Scientist: The target is a phosphohydrolase from Bacilli: MLGHNNIDWGGLGMQPDIICANGVFCADGKVLLTRESKNTAYYFPGGKVGVGETLTQTLQRELKEELSLVVSPDRFKWAFTHRGTAYNQPGKIVELNCFLVAGSGALKVDSEVYDYKWCRPDDSRIAEVVREALARYSWVVE

The starting minibinder is: MDYDELLEKFRRHLARLSLEAIRDELADLQEDVKTANPEQRPMIIRRIRATQQAIREKIASLQ

A model of the two together, with the target as the first chain:
Amino acid sequence: MLGHNNIDWGGLGMQPDIICANGVFCADGKVLLTRESKNTAYYFPGGKVGVGETLTQTLQRELKEELSLVVSPDRFKWAFTHRGTAYNQPGKIVELNCFLVAGSGALKVDSEVYDYKWCRPDDSRIAEVVREALARYSWVVE
Amino acid sequence: MDYDELLEKFRRHLARLSLEAIRDELADLQEDVKTANPEQRPMIIRRIRATQQAIREKIASLQ
Repeated sequence: MLGHNNIDWGGLGMQPDIICANGVFCADGKVLLTRESKNTAYYFPGGKVGVGETLTQTLQRELKEELSLVVSPDRFKWAFTHRGTAYNQPGKIVELNCFLVAGSGALKVDSEVYDYKWCRPDDSRIAEVVREALARYSWVVE
Repeated sequence: MDYDELLEKFRRHLARLSLEAIRDELADLQEDVKTANPEQRPMIIRRIRATQQAIREKIASLQ
């Protein structure tokens, strides 16, 4: 009996309020992140799943909008799904459906709207939920 | 072209784990596959197979 793990609200009972599809771009131990302005934290490129969209359709649309990248969905390899507190929305749970973007080191990234940076995974300017995911799934970005 | 970078990273991750931790990973993956969507399922299946192989390798190394 004592070896039984107790399931609580922090694990299996965590229902997301926001469902996102996100891209993981890896190069030289760094991850490409975006932010809307210098007053916001860095986040995975991507965004909220649109009505009637699959995860990879959402990601394809968001990469075009945020990074001016036209990427075929067959380059997206699902890496992990992570849930945590939504950035700047206390009490809201976000689900990050993260896909490794194959060949991302060779992609030319350009953003007309967003600030972007190749960040070390432990950069303090990264949103907490994103830092949590990068720490838990460090083997993805190594 | 057959190289799967993400799967290789996962294999290296497994190699750093104890046998008990690898067995726990397999159990988690086997639960995850039951509710996986089509965008997740192929990778979860590949990770299950890699985890089963890592278990066999770890057991062989103990004998």

Colleague: The structures and binding effects, however plausible, are predictions rather than measurements.

Scientist: Binder F10 rests against target W139. Tell me if F10->R compromises binding.

Colleague: No, predicted binding is intact. Arginine still meets W139, probably through its long hydrocarbon stem. The parent sequence, our running best, stays unchanged.

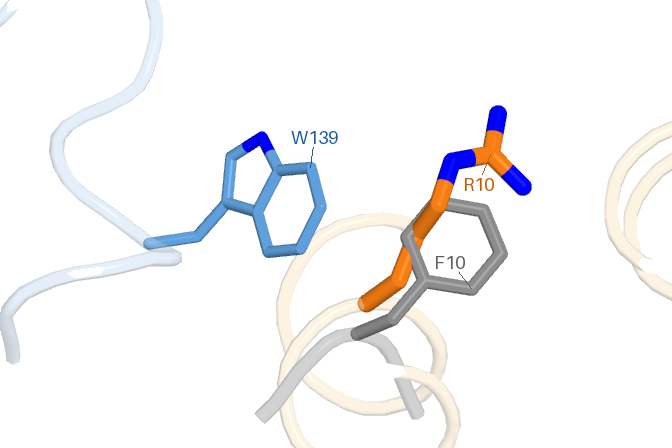
F10->R beside target W139, with the old side chain gray, the new one orange and target residues blue. The close-ups each come from a single predicted structure, whose polar contacts are dashed; only those that persist from model to model count as bonds in the text.

Scientist: Binder I44 touches target W78. Does I44->V strengthen the binder's hold?

Colleague: No, modelled binding stays roughly level. Valine still reaches W78, so the extra carbon seems dispensable.

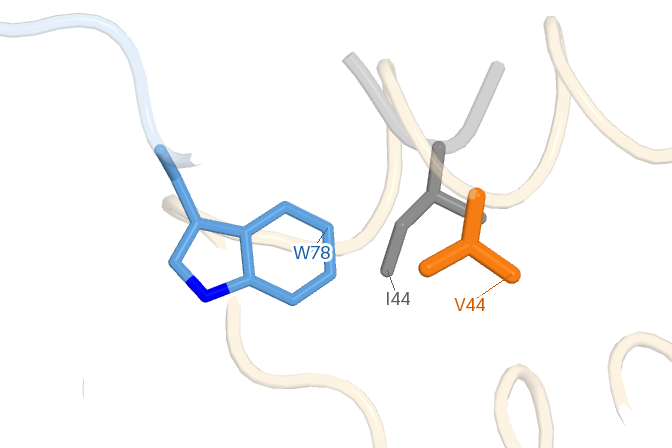
I44->V beside target W78.

Scientist: Binder L6 sits among target A79, L100, W139 and V140. Would L6->Y bind less well than the parent sequence?

Colleague: No, about as well, by prediction. The binder shifts, and tyrosine hydrogen-bonds to the A79 backbone but leaves V140, while binder K9 loses W139. These changes may cancel out.

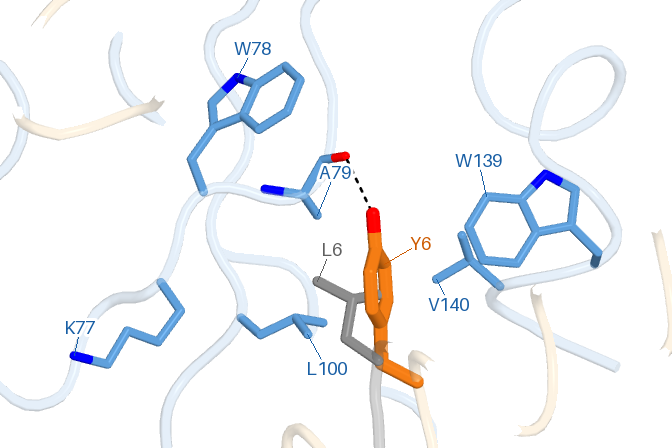
L6->Y among target A79, L100, W139 and V140.

Scientist: Binder H13 also leans on target W139. Tell me if H13->V weakens binding.

Colleague: No, computed binding holds. Valine keeps that contact. The binder repositions, gaining contacts near its N-terminus that may offset a lost salt bridge between its R16 and target E142.

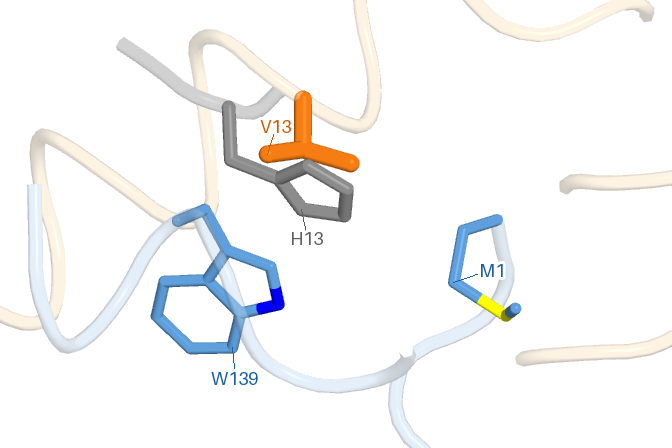
H13->V near target M1 and W139.

Scientist: Binder R47 lies against target W139 and hydrogen-bonds to the target's A79 backbone. Does R47->V tighten binding?

Colleague: No, predicted binding gets far weaker. The binder shifts, and valine makes no lasting target contact, probably because it is too short.

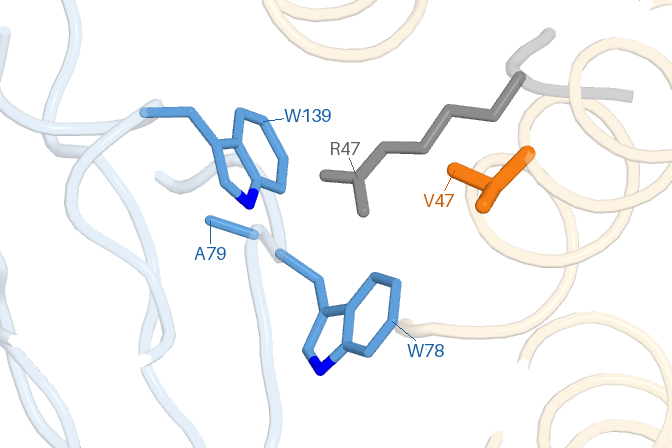
R47->V near target W78, A79 and W139.

Scientist: At those same two sites flanking target A79 and W139, would L6->Y with R47->I bind less well?

Colleague: No, it is expected to bind about as well. In a shifted pose, tyrosine keeps leucine's partners and bonds to the A79 backbone, while isoleucine reaches target W78. Either could compensate for losing arginine's contacts.

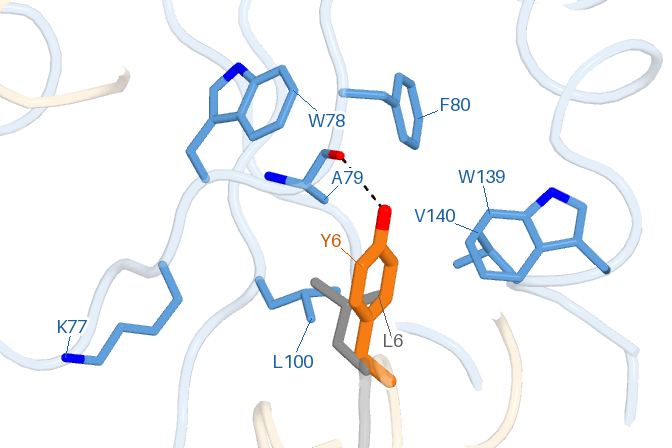
L6->Y, from the paired mutations, among target A79, L100, W139 and V140.

Scientist: Binder N37, in a loop, only grazes target L55. Tell me if N37->D compromises binding.

Colleague: No, modelled binding is intact. Aspartate sits more closely against L55, to little apparent effect. The starting design is still the parent sequence.

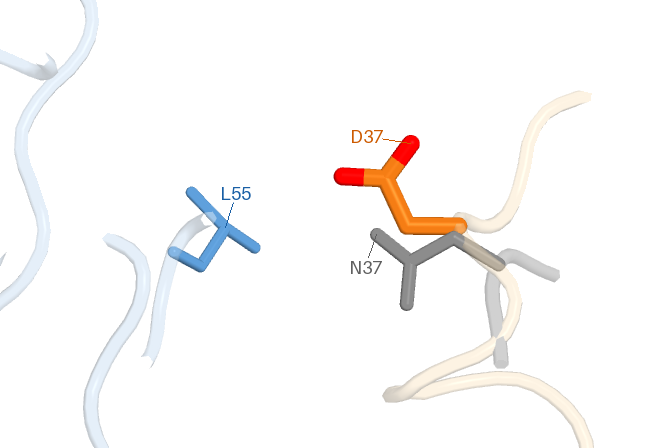
N37->D beside target L55.

Scientist: Back to binder R47, with its contacts to target A79 and W139. Does R47->F strengthen the hold?

Colleague: Yes, predicted binding strengthens, and F47 enters the parent sequence. Phenylalanine gives up the backbone bond but touches both target W78 and W139. An aromatic ring probably suits this pair of tryptophans better than a charged chain.

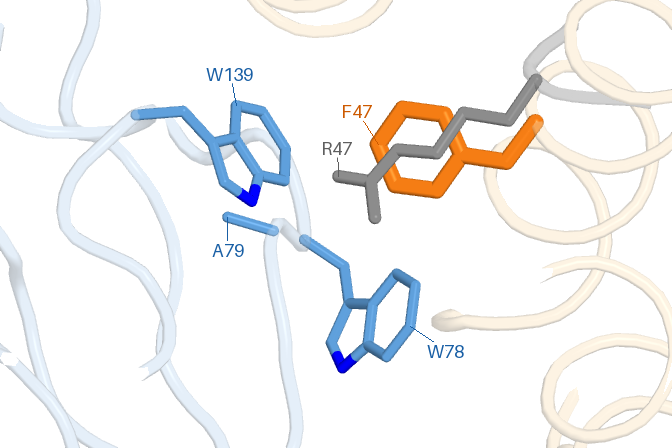
R47->F near target W78, A79 and W139.

Scientist: Binder K9 touches target W139 and hydrogen-bonds to the backbone of target V140 and E142. Would K9->I bind less well?

Colleague: Yes, far less well, by prediction. Isoleucine retains W139, but its side chain cannot donate hydrogen bonds. Lysine's grip on the target's C-terminus therefore looks important.

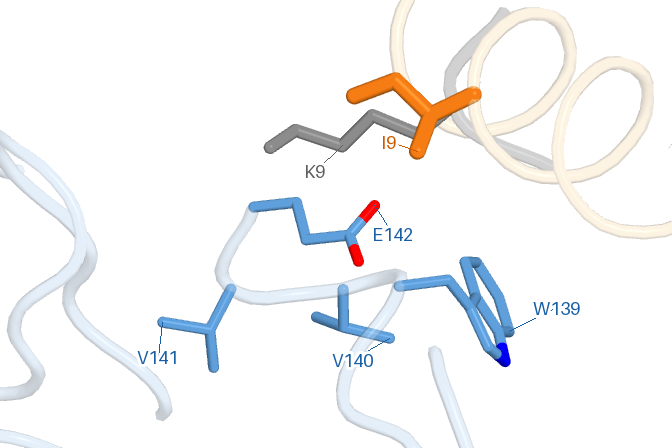
K9->I beside target W139, V140 and E142.

Scientist: Binder D28 brushes target R136, and binder M43 contacts target W78. Tell me if D28->F with M43->F compromises binding.

Colleague: It doesn't; computed binding improves, and both mutations are carried forward. F28 meets target W9, while F43 spans target K77 and W78. Burying more nonpolar surface probably helps, though neither mutation can be credited alone.

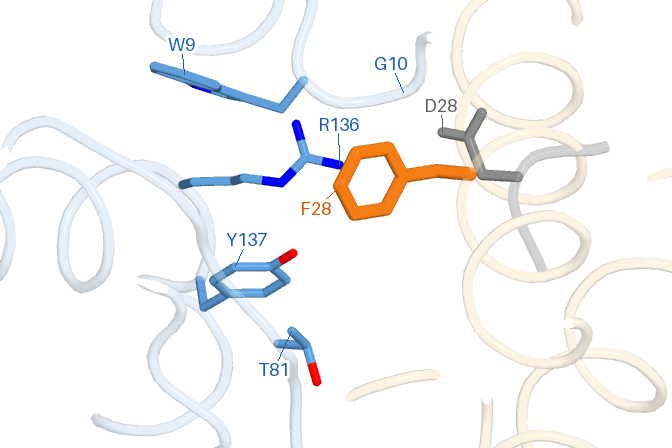
D28->F near target W9 and R136.

Scientist: With binder F43 now on target K77 and W78, does F43->I strengthen binding?

Colleague: No, predicted binding gets weaker. Isoleucine keeps only W78, suggesting that a smaller, branched side chain covers this surface less well.

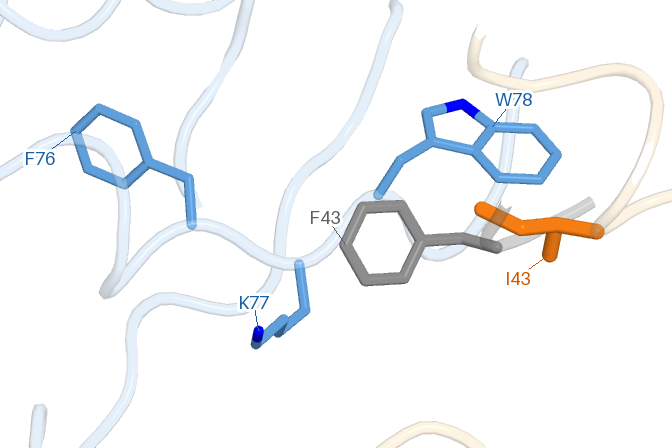
F43->I beside target K77 and W78.

Scientist: Binder L6 still nestles among target A79, L100, W139 and V140. Would L6->V bind less well?

Colleague: Yes, it is modelled to bind less well. Valine trades V140 for target K77 and, being shorter, probably fills the hydrophobic site less snugly.

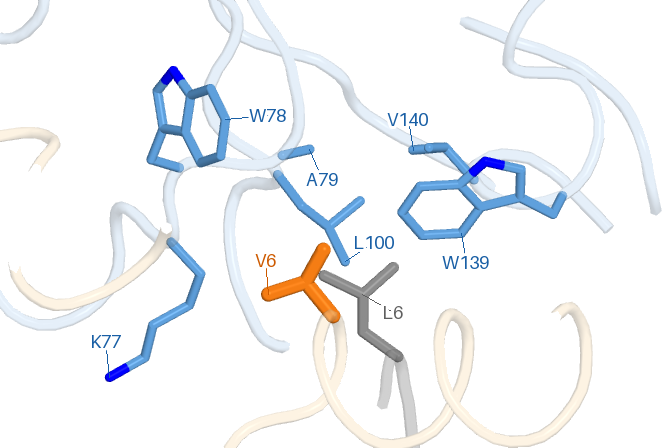
L6->V among target K77, A79, L100, W139 and V140.

Scientist: Tell me if L6->T, in that same hydrophobic site, compromises binding.

Colleague: Yes, predicted binding suffers greatly. Threonine keeps target A79 and W139 but loses L100 and V140. It is about valine's size, so its polar hydroxyl may explain the heavier cost.

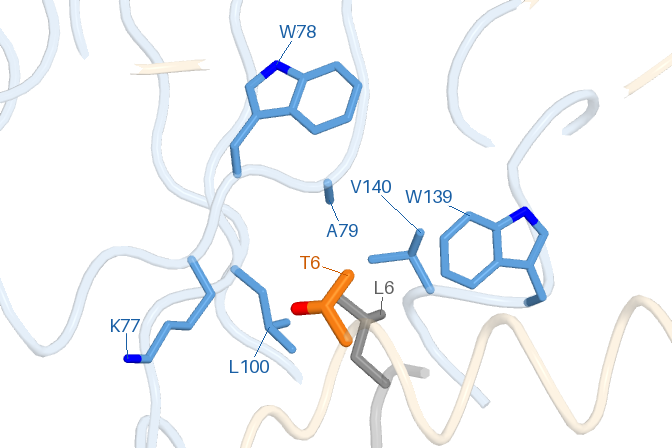
L6->T among target A79, L100, W139 and V140.

Scientist: Binder F47 bridges target W78 and W139. Does F47->V improve the hold?

Colleague: No, computed binding is far weaker. The binder moves, and valine again finds no stable partner, which suggests this position needs reach as well as hydrophobicity.

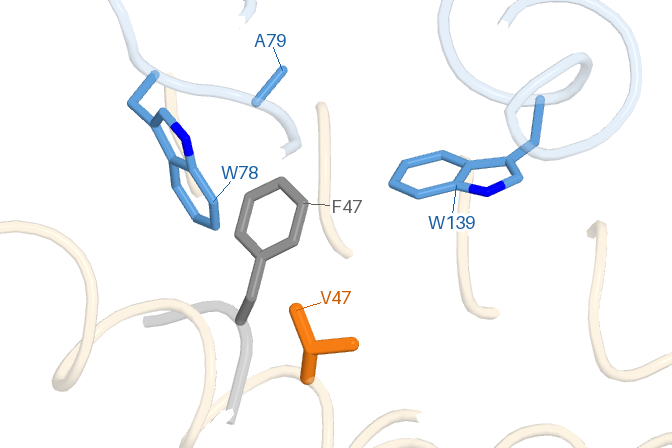
F47->V near target W78, A79 and W139.

Scientist: Binder M1 lies against target C26 and L100. Would M1->I bind less well than the parent sequence?

Colleague: Yes, weaker binding is expected. Isoleucine keeps L100 but loses C26, perhaps because spanning both takes methionine's longer, flexible chain.

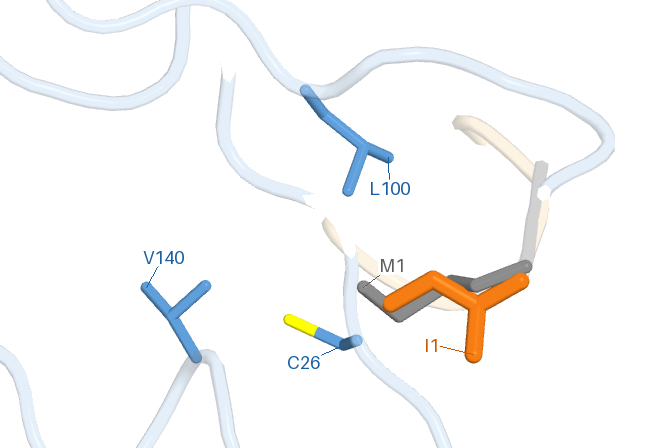
M1->I near target C26 and L100.

Scientist: Binder N37 skims target L55, and binder F43 covers target K77 and W78. Tell me if N37->L with F43->W compromises binding.

Colleague: Yes, predicted binding drops sharply. Leucine settles against L55, but tryptophan keeps only W78, and binder E39 no longer packs against target T56. Tryptophan may be too bulky, although the loop mutation could also be responsible.

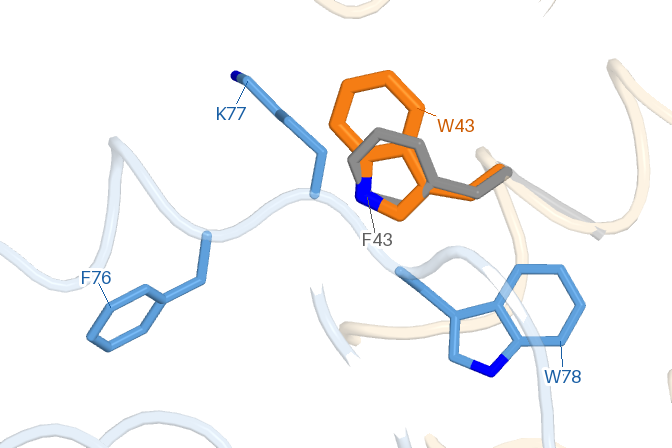
F43->W beside target K77 and W78.

Scientist: Binder D32, in the second helix, forms a salt bridge with target R83. Does D32->Q strengthen binding?

Colleague: Yes, modelled binding strengthens, and Q32 is kept. Glutamine exchanges the salt bridge for contact with target L12. A longer, neutral side chain may sit more comfortably beside that nonpolar residue, though the contacts alone don't explain why the trade pays.

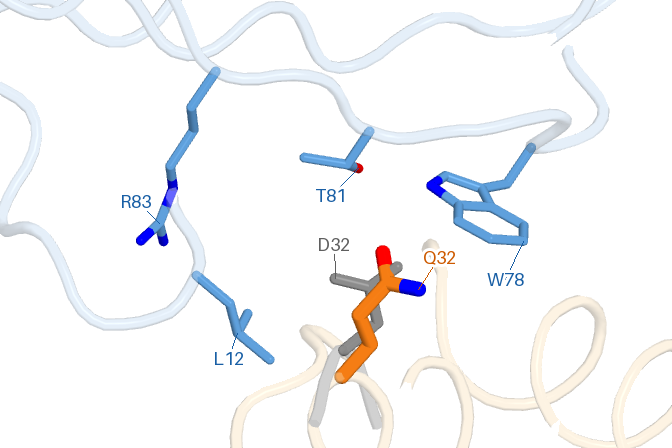
D32->Q near target L12 and R83.

Scientist: Which design ranks best overall?

Colleague: The one carrying D28->F, D32->Q, M43->F and R47->F. It is predicted to bind far better than the start, with a confidently modelled interface: MDYDELLEKFRRHLARLSLEAIRDELAFLQEQVKTANPEQRPFIIRFIRATQQAIREKIASLQ

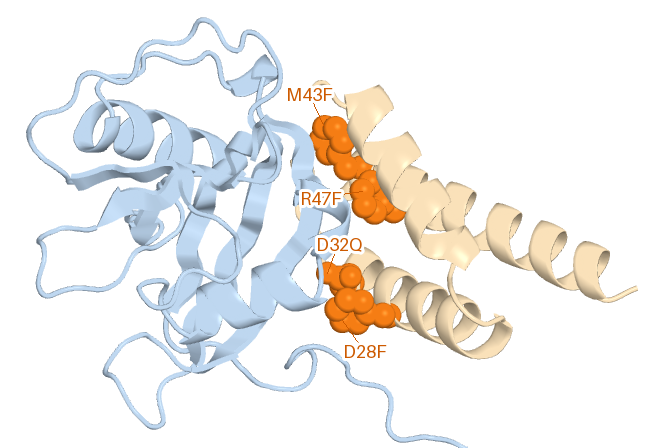
The final complex, with the target pale blue, the binder pale orange and side chains that differ from the start as orange spheres.

Scientist: So what does this target want from a binder?

Colleague: The predictions favor nonpolar coverage of target W78 and W139. On the binder's third helix, that means phenylalanine at 47 to reach both, and phenylalanine over isoleucine at 43. On its first helix, position 6 needs a sizeable side chain such as leucine, with tyrosine tolerated, and position 9 favors lysine, which bonds to the target's C-terminal backbone. Methionine suits position 1.

On the second helix, binder F28 and a neutral Q32 meet the target loop bearing W9 and L12, although F28's own contribution is uncertain. Binder E39 hydrogen-bonds to target T54 and T56, but no trial tests it. Binder positions 10, 13, 37 and 44 each tolerate the single mutation tried.

The predictions argue most strongly against valine at binder position 47, threonine at 6, isoleucine at 9, and leucine at 37 paired with tryptophan at 43. Valine at 6 and isoleucine at 1 or 43 are also disfavored, so hydrophobicity alone seems insufficient: a side chain also needs the length and shape to reach its partners.